# Fitting a nanobody to a β-sheet face of elongation factor Ts

An exposed β-sheet poses a mixed chemical problem. A binder has to cover nonpolar side chains while finding hydrogen-bond partners for the polar groups it takes away from water. Here the sheet belongs to bacterial elongation factor Ts, and the binder is a 118-residue nanobody.

Target sequence: MQLAEMIVTDNNGHVYNHPGNNVLAIVFFEGSDSDVAKEIALQVAAMNPTYLDFDAVPADTISELEVKFREELKESGKPENMIEQILKGKLSKALAEDVLFEQEYIRDGSKKIKNIIPEGFTVSSYTRLSVK

Starting nanobody: QVQLQESGGGLVQAGGSLRLSCAASGTISNIELSGWYRQAPGKEREFVATIVRNGSLIYADSVKGRFTISRDNAKNTVYLQMNSLKPEDTAVYYCAVVVRDGGRKEYWGQGTQVTVSS

Residues are numbered sequentially along each chain, not by an antibody scheme. Each step makes one or more swaps in the baseline, the best nanobody so far. All structures and outcomes express a computer model's view of the interface, and none is a laboratory measurement.

## Step 1: E32S

Glu32, in the binder's CDR1 loop, hydrogen-bonds to target Thr127 and rests against it. If built, would the E32S variant outbind the baseline?

Prediction: Probably not; it falls short. The model finds no reliable placement, perhaps because serine is too short to reach the threonine.

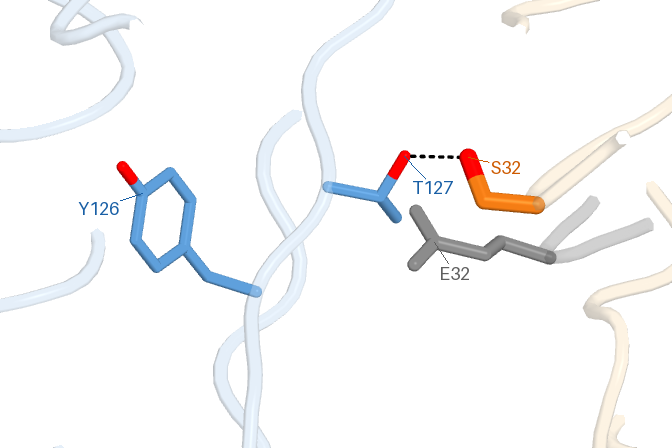
E32S near target Tyr126 and Thr127, with the old side chain gray, the new one orange and target residues blue. These views use one predicted model apiece and draw its polar contacts as dashes; the discussion ignores those that don't recur across predictions.

## Step 2: S56F

Ser56 in CDR2 has no lasting contact with the target. Would the S56F variant bind less well than the baseline?

Prediction: No, it should bind better, and it becomes the baseline. The ring covers target Val15, Ile26 and Phe28, and binder Ile58 now reaches target Ile26. Burying this nonpolar patch probably supplies the gain.

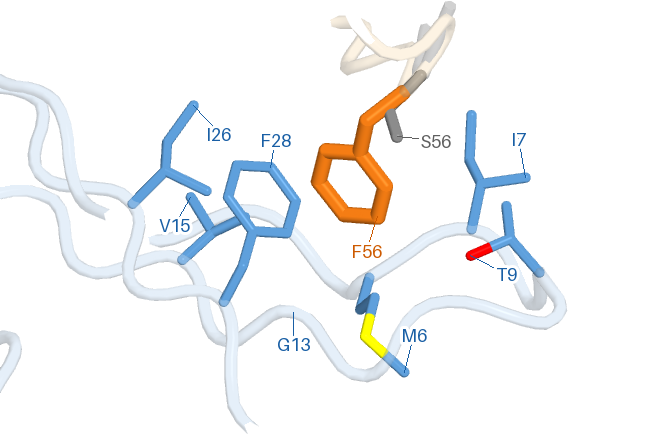
S56F near target Val15, Ile26 and Phe28, with the old binder laid onto the new pose.

## Step 3: L57G

Neighboring Leu57 also lacks a steady target contact. Does L57G compromise binding?

Prediction: Yes, severely, and no dependable complex emerges. Lost contacts cannot explain this; glycine may loosen the segment that presents binder Phe56 and Ile58.

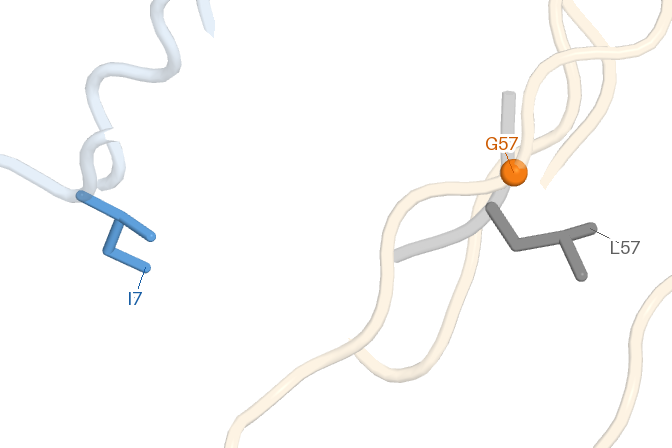
L57G, shown with target Ile7.

## Step 4: R53N

Arg53 in CDR2 makes no consistent contact with the target. Is R53N likely to gain or lose affinity?

Prediction: Likely to gain, and the swap is kept. Asn53 makes no steady contact either, while binder Arg104 trades a hydrogen bond to target Asn48 for one to the backbone of target Tyr126. Any benefit appears indirect.

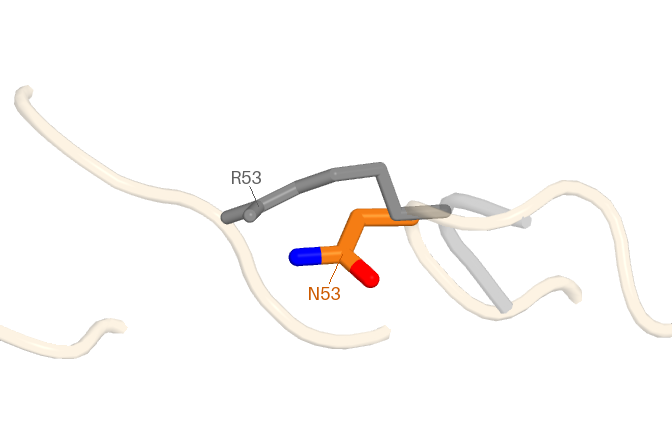
R53N, with no target residue close enough to draw.

## Step 5: G102S

Gly102 in CDR3 grazes target Thr50 and Tyr51. After G102S, does the binder attach better?

Prediction: No, about as before, so glycine stays. The serine's backbone hydrogen-bonds to target Tyr51, but binder Arg104 loses its bond to target Tyr126. The two changes may cancel.

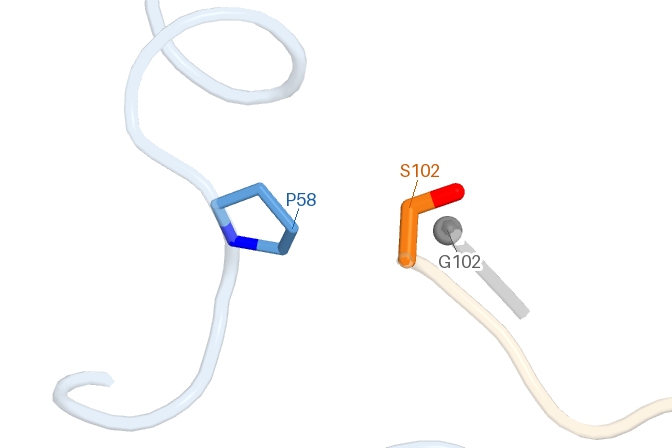
G102S, shown with target Pro58.

## Step 6: V98Y

Val98 in CDR3 sits against target Leu129. Would a V98Y variant beat the baseline?

Prediction: Probably not; it falls far short, with no convincing bound arrangement. Tyrosine is probably too bulky for the space valine fills.

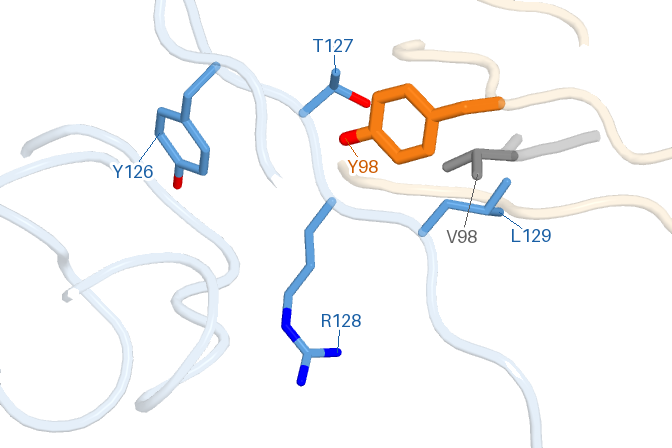
V98Y beside target Tyr126 through Leu129.

## Step 7: E32A

Binder Glu32 still hydrogen-bonds to target Thr127. Would the E32A variant bind less well?

Prediction: Yes, much less well, and its placement becomes uncertain. Alanine's side chain cannot hydrogen-bond. Together with the serine result, this suggests a need for both reach and polarity.

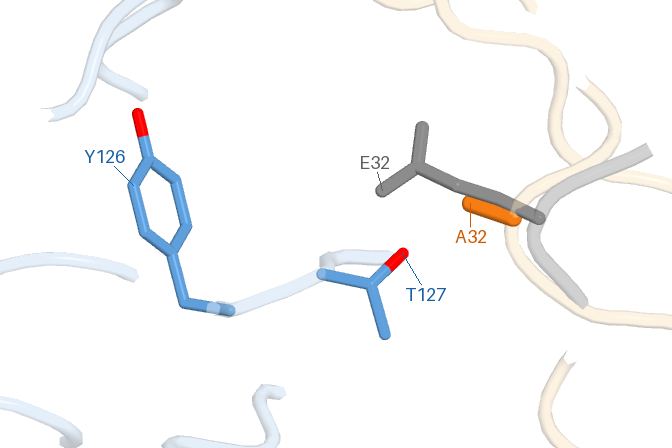
E32A laid onto the earlier pose, near target Tyr126 and Thr127.

## Step 8: E106N

Glu106 in CDR3 lies against target Leu129 and Ser130 and hydrogen-bonds to the latter's backbone. Does E106N compromise binding?

Prediction: No, it improves binding and is carried forward. Asn106 keeps the leucine contact and backbone bond, and adds a bond to the serine's side chain. An amide both donates and accepts hydrogen bonds, which may outweigh two losses: binder Thr50 leaves target Leu24, and binder Arg104 releases the backbone of target Pro49.

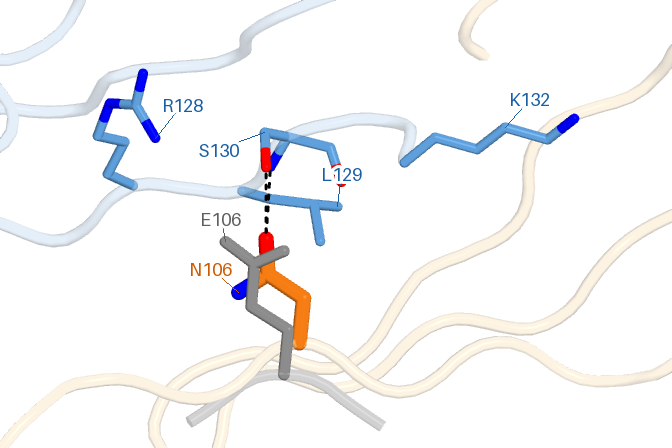
E106N near target Arg128, Leu129, Ser130 and Lys132.

## Step 9: L33Q, F56L and A96H

Binder Leu33 brushes target Leu24, Ile26, Thr127 and Leu129. Binder Phe56 covers target Gly13, Val15, Ile26 and Phe28, and binder Ala96 meets target Leu129. Do the three swaps together improve attachment?

Prediction: No, the binder attaches far less well and has no trustworthy pose. Removing the ring or adding polar groups beside nonpolar ones could be responsible, but no swap can be singled out.

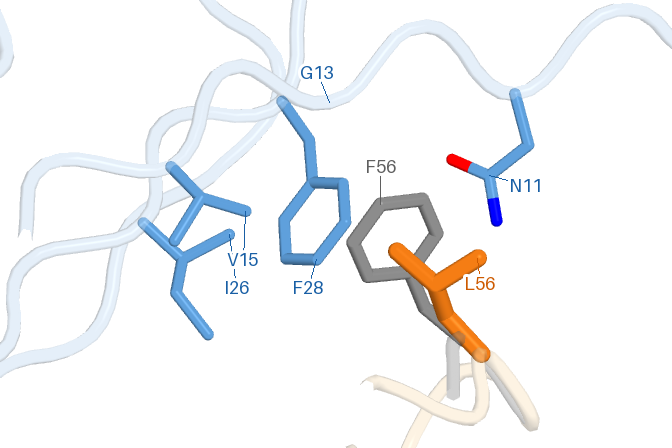
F56L laid onto the earlier pose, near target Gly13, Val15, Ile26 and Phe28.

## Step 10: N54L

Asn54 in CDR2 leans on target Phe28. If made, would the N54L variant outbind the baseline?

Prediction: Probably not; it binds less well. Leucine loses that contact and only skims target Val8. Asparagine may support a loop shape that leucine does not.

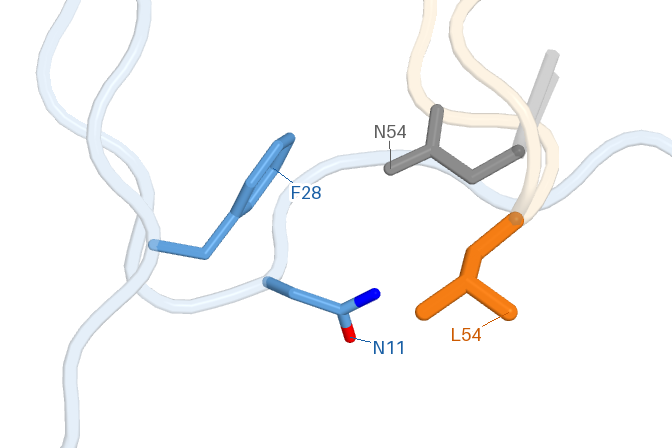
N54L near target Asn11 and Phe28.

## Step 11: R104Q

Arg104 in CDR3 lies against target Tyr126 and hydrogen-bonds to its backbone. Would R104Q weaken binding?

Prediction: Yes. Gln104 bonds instead to the backbones of target Thr50 and Arg128. Binder Arg100 and Asn106 also gain bonds, to the backbones of target Tyr126 and Arg128 respectively. These apparently fail to replace arginine's packing and reach.

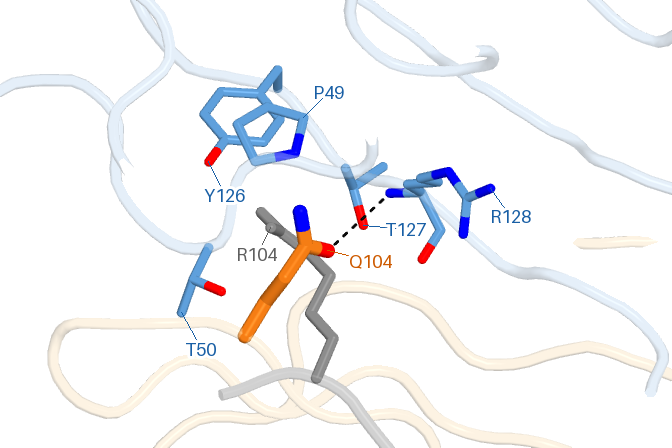
R104Q near target Pro49, Thr50, Tyr126 and Arg128.

## Step 12: I58V, R100H and G103P

Binder Ile58 contacts target Val15 and Ile26. Binder Arg100 hydrogen-bonds to the backbone of target Thr50, which binder Gly103 lightly touches. Does this combination compromise binding?

Prediction: No, it is an improvement, and all three swaps join the baseline. Val58 retains only target Val15. His100 keeps the bond to target Thr50 and adds packing there, while Pro103 remains a light touch. Binder Arg104 regains target Pro49, although binder Ala96 and Asn106 come off target Leu129. Histidine's fit or proline's stiffness may help, but their shares cannot be separated.

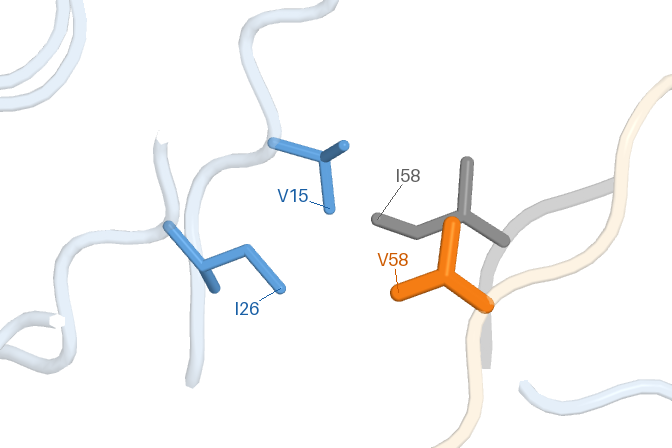
I58V beside target Val15 and Ile26.

## Step 13: E32D, L33T and V98I

Binder Glu32 bonds to and rests on target Thr127, binder Leu33 skims the sheet, and binder Val98 meets target Leu129. Is the triple variant likely to gain or lose affinity?

Prediction: Likely to lose a great deal. Asp32 and Thr33 both bond to target Thr127, Ile98 keeps target Leu129, and binder Thr50 regains target Leu24. However, position 32 loses its packing, binder His100 leaves target Thr50, and binder Arg104 loses target Pro49. Together the swaps may displace CDR3.

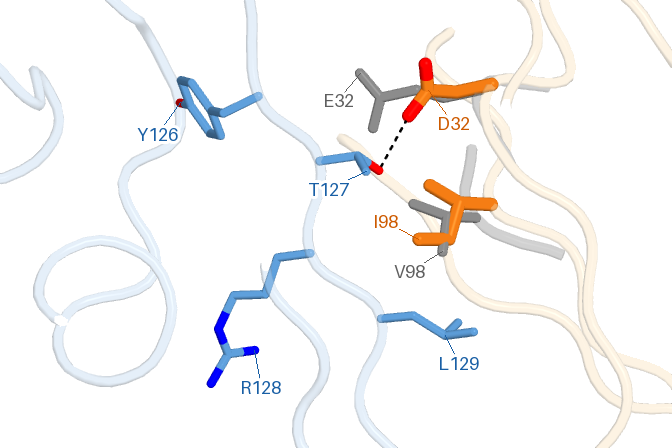
V98I and E32D beside target Tyr126 through Leu129.

## Step 14: L33I, G55V and G102R

In the binder, Leu33 brushes the sheet, Gly55 has no steady contact, and Gly102 grazes target Thr50 and Tyr51. Does the binder attach better after these swaps?

Prediction: No, far less well, and the model cannot place it reliably. Valine might strain a turn that needs glycine, though either other swap could contribute.

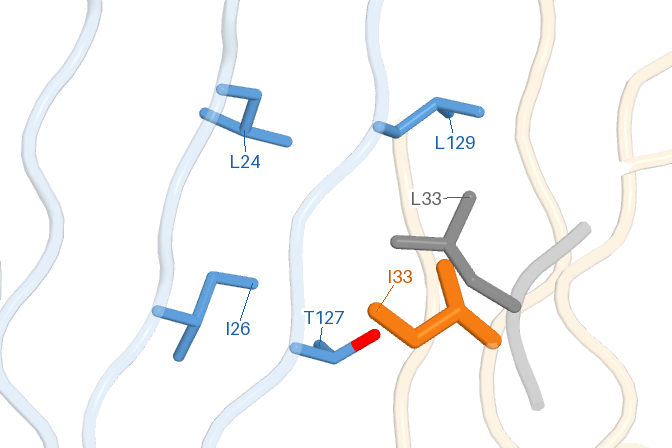
L33I near target Leu24, Ile26, Thr127 and Leu129.

## Step 15: R104S

Binder Arg104 now bonds to the backbones of target Pro49 and Tyr126 and lies along target Tyr126 and Arg128. Would an R104S variant beat the baseline?

Prediction: Probably not; it falls short. Serine holds no steady contact and binder His100 loses target Thr50, although binder Ala96 and Asn106 regain target Leu129. As with glutamine, a shorter, neutral side chain seems a poor substitute.

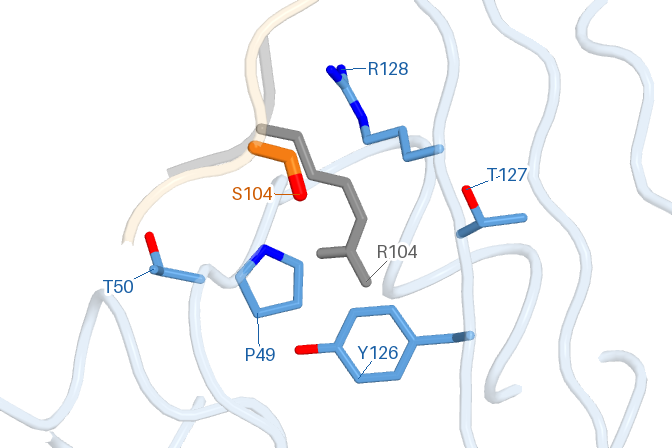
R104S near target Pro49, Thr50, Tyr126 and Arg128.

## Step 16: L33Y

Binder Leu33 makes only glancing contact with target Leu24, Ile26, Thr127 and Leu129. Would the L33Y variant bind less well?

Prediction: Yes, even though tyrosine settles against target Leu24 and Leu129. The contacts do not explain the loss; the ring may crowd nearby binder residues.

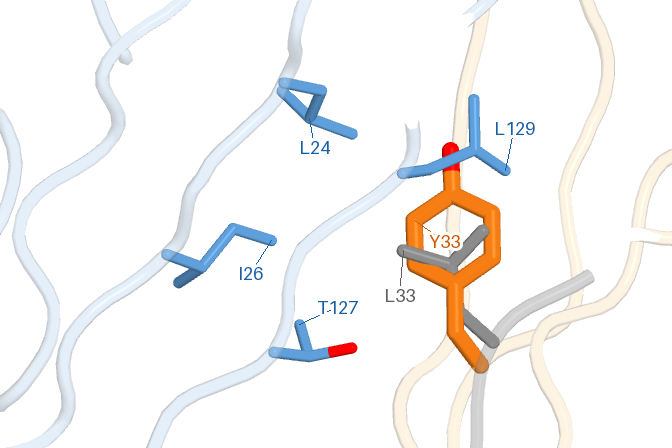
L33Y near target Leu24, Ile26, Thr127 and Leu129.

## Step 17: V98T

Binder Val98 still rests on target Leu129. Does V98T compromise binding?

Prediction: No, it roughly matches the baseline, which stays unchanged. Threonine exchanges that packing for a hydrogen bond to the backbone of target Arg128, while binder Leu33 and Asn106 close onto the leucine. Its valine-like shape probably fits where tyrosine does not.

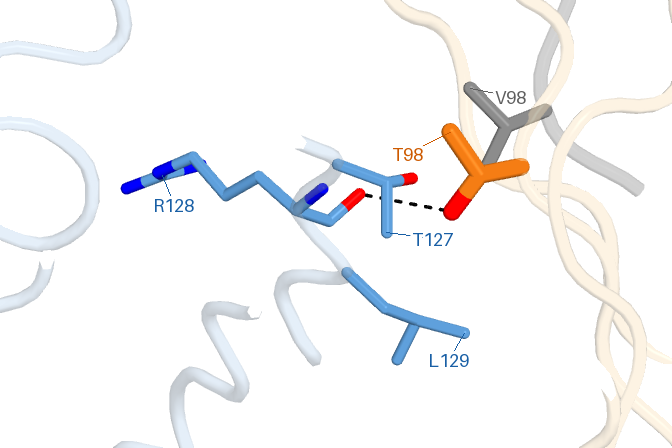
V98T beside target Thr127, Arg128 and Leu129.

## Step 18: G102Y

Binder Gly102 just reaches target Thr50 and Tyr51. Is G102Y likely to gain or lose affinity?

Prediction: Likely neither, so the swap is not kept. Tyrosine lies against both residues, but as with serine, extra contact here seems to add little.

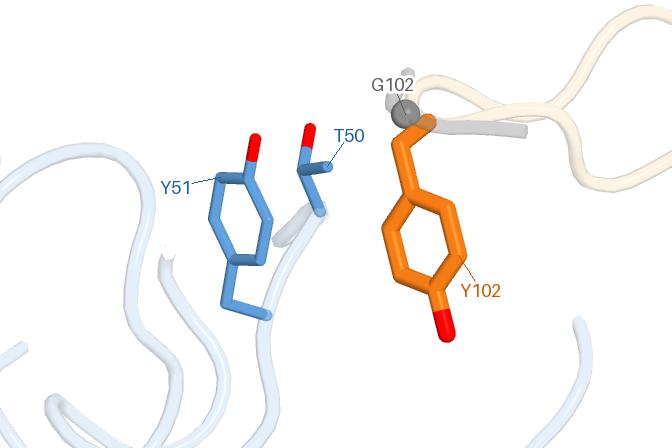
G102Y beside target Thr50 and Tyr51.

## The resulting design

The best design is the baseline from step 12, carrying R53N, S56F, I58V, R100H, G103P and E106N. It is predicted to bind far better than the starting nanobody, and its interface is modelled with confidence.

Final nanobody: QVQLQESGGGLVQAGGSLRLSCAASGTISNIELSGWYRQAPGKEREFVATIVNNGFLVYADSVKGRFTISRDNAKNTVYLQMNSLKPEDTAVYYCAVVVHDGPRKNYWGQGTQVTVSS

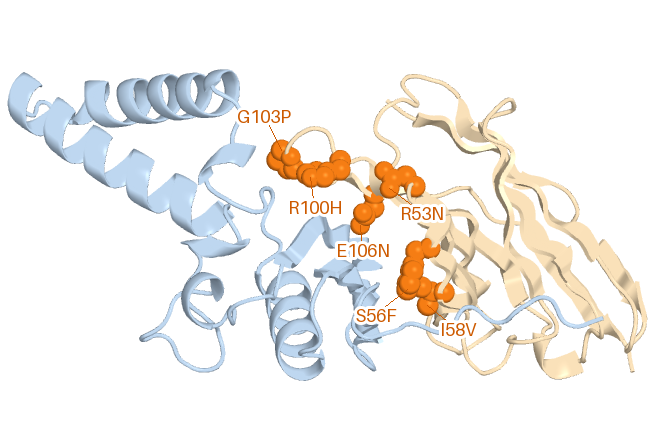
The final complex, with the target pale blue, the binder pale orange and side chains that differ from the start as orange spheres.

## What this target wants

The predictions favor nonpolar cover over two patches. Binder Phe56, supported by Val52 and Val58, covers target Val15, Ile26 and Phe28. Framework Tyr37 and Trp108, never varied here, cover target Leu129 and Val131. Beside them, binder position 98 suits a small branched residue, valine or threonine.

Around these patches, the model favors well-fitted polar side chains: binder Glu32 at target Thr127, binder Asn54 at target Phe28, binder Asn106 at target Ser130, and binder Arg104 spanning the backbones of target Pro49 and Tyr126. Binder His100 engages target Thr50, though its benefit is seen only in combination.

The predictions argue against shortening binder residues 32 or 104, and against tyrosine at 33 or 98, leucine at 54 or glycine at 57. Added contacts alone do not ensure better predicted binding, and a residue with no steady target contact can still matter greatly.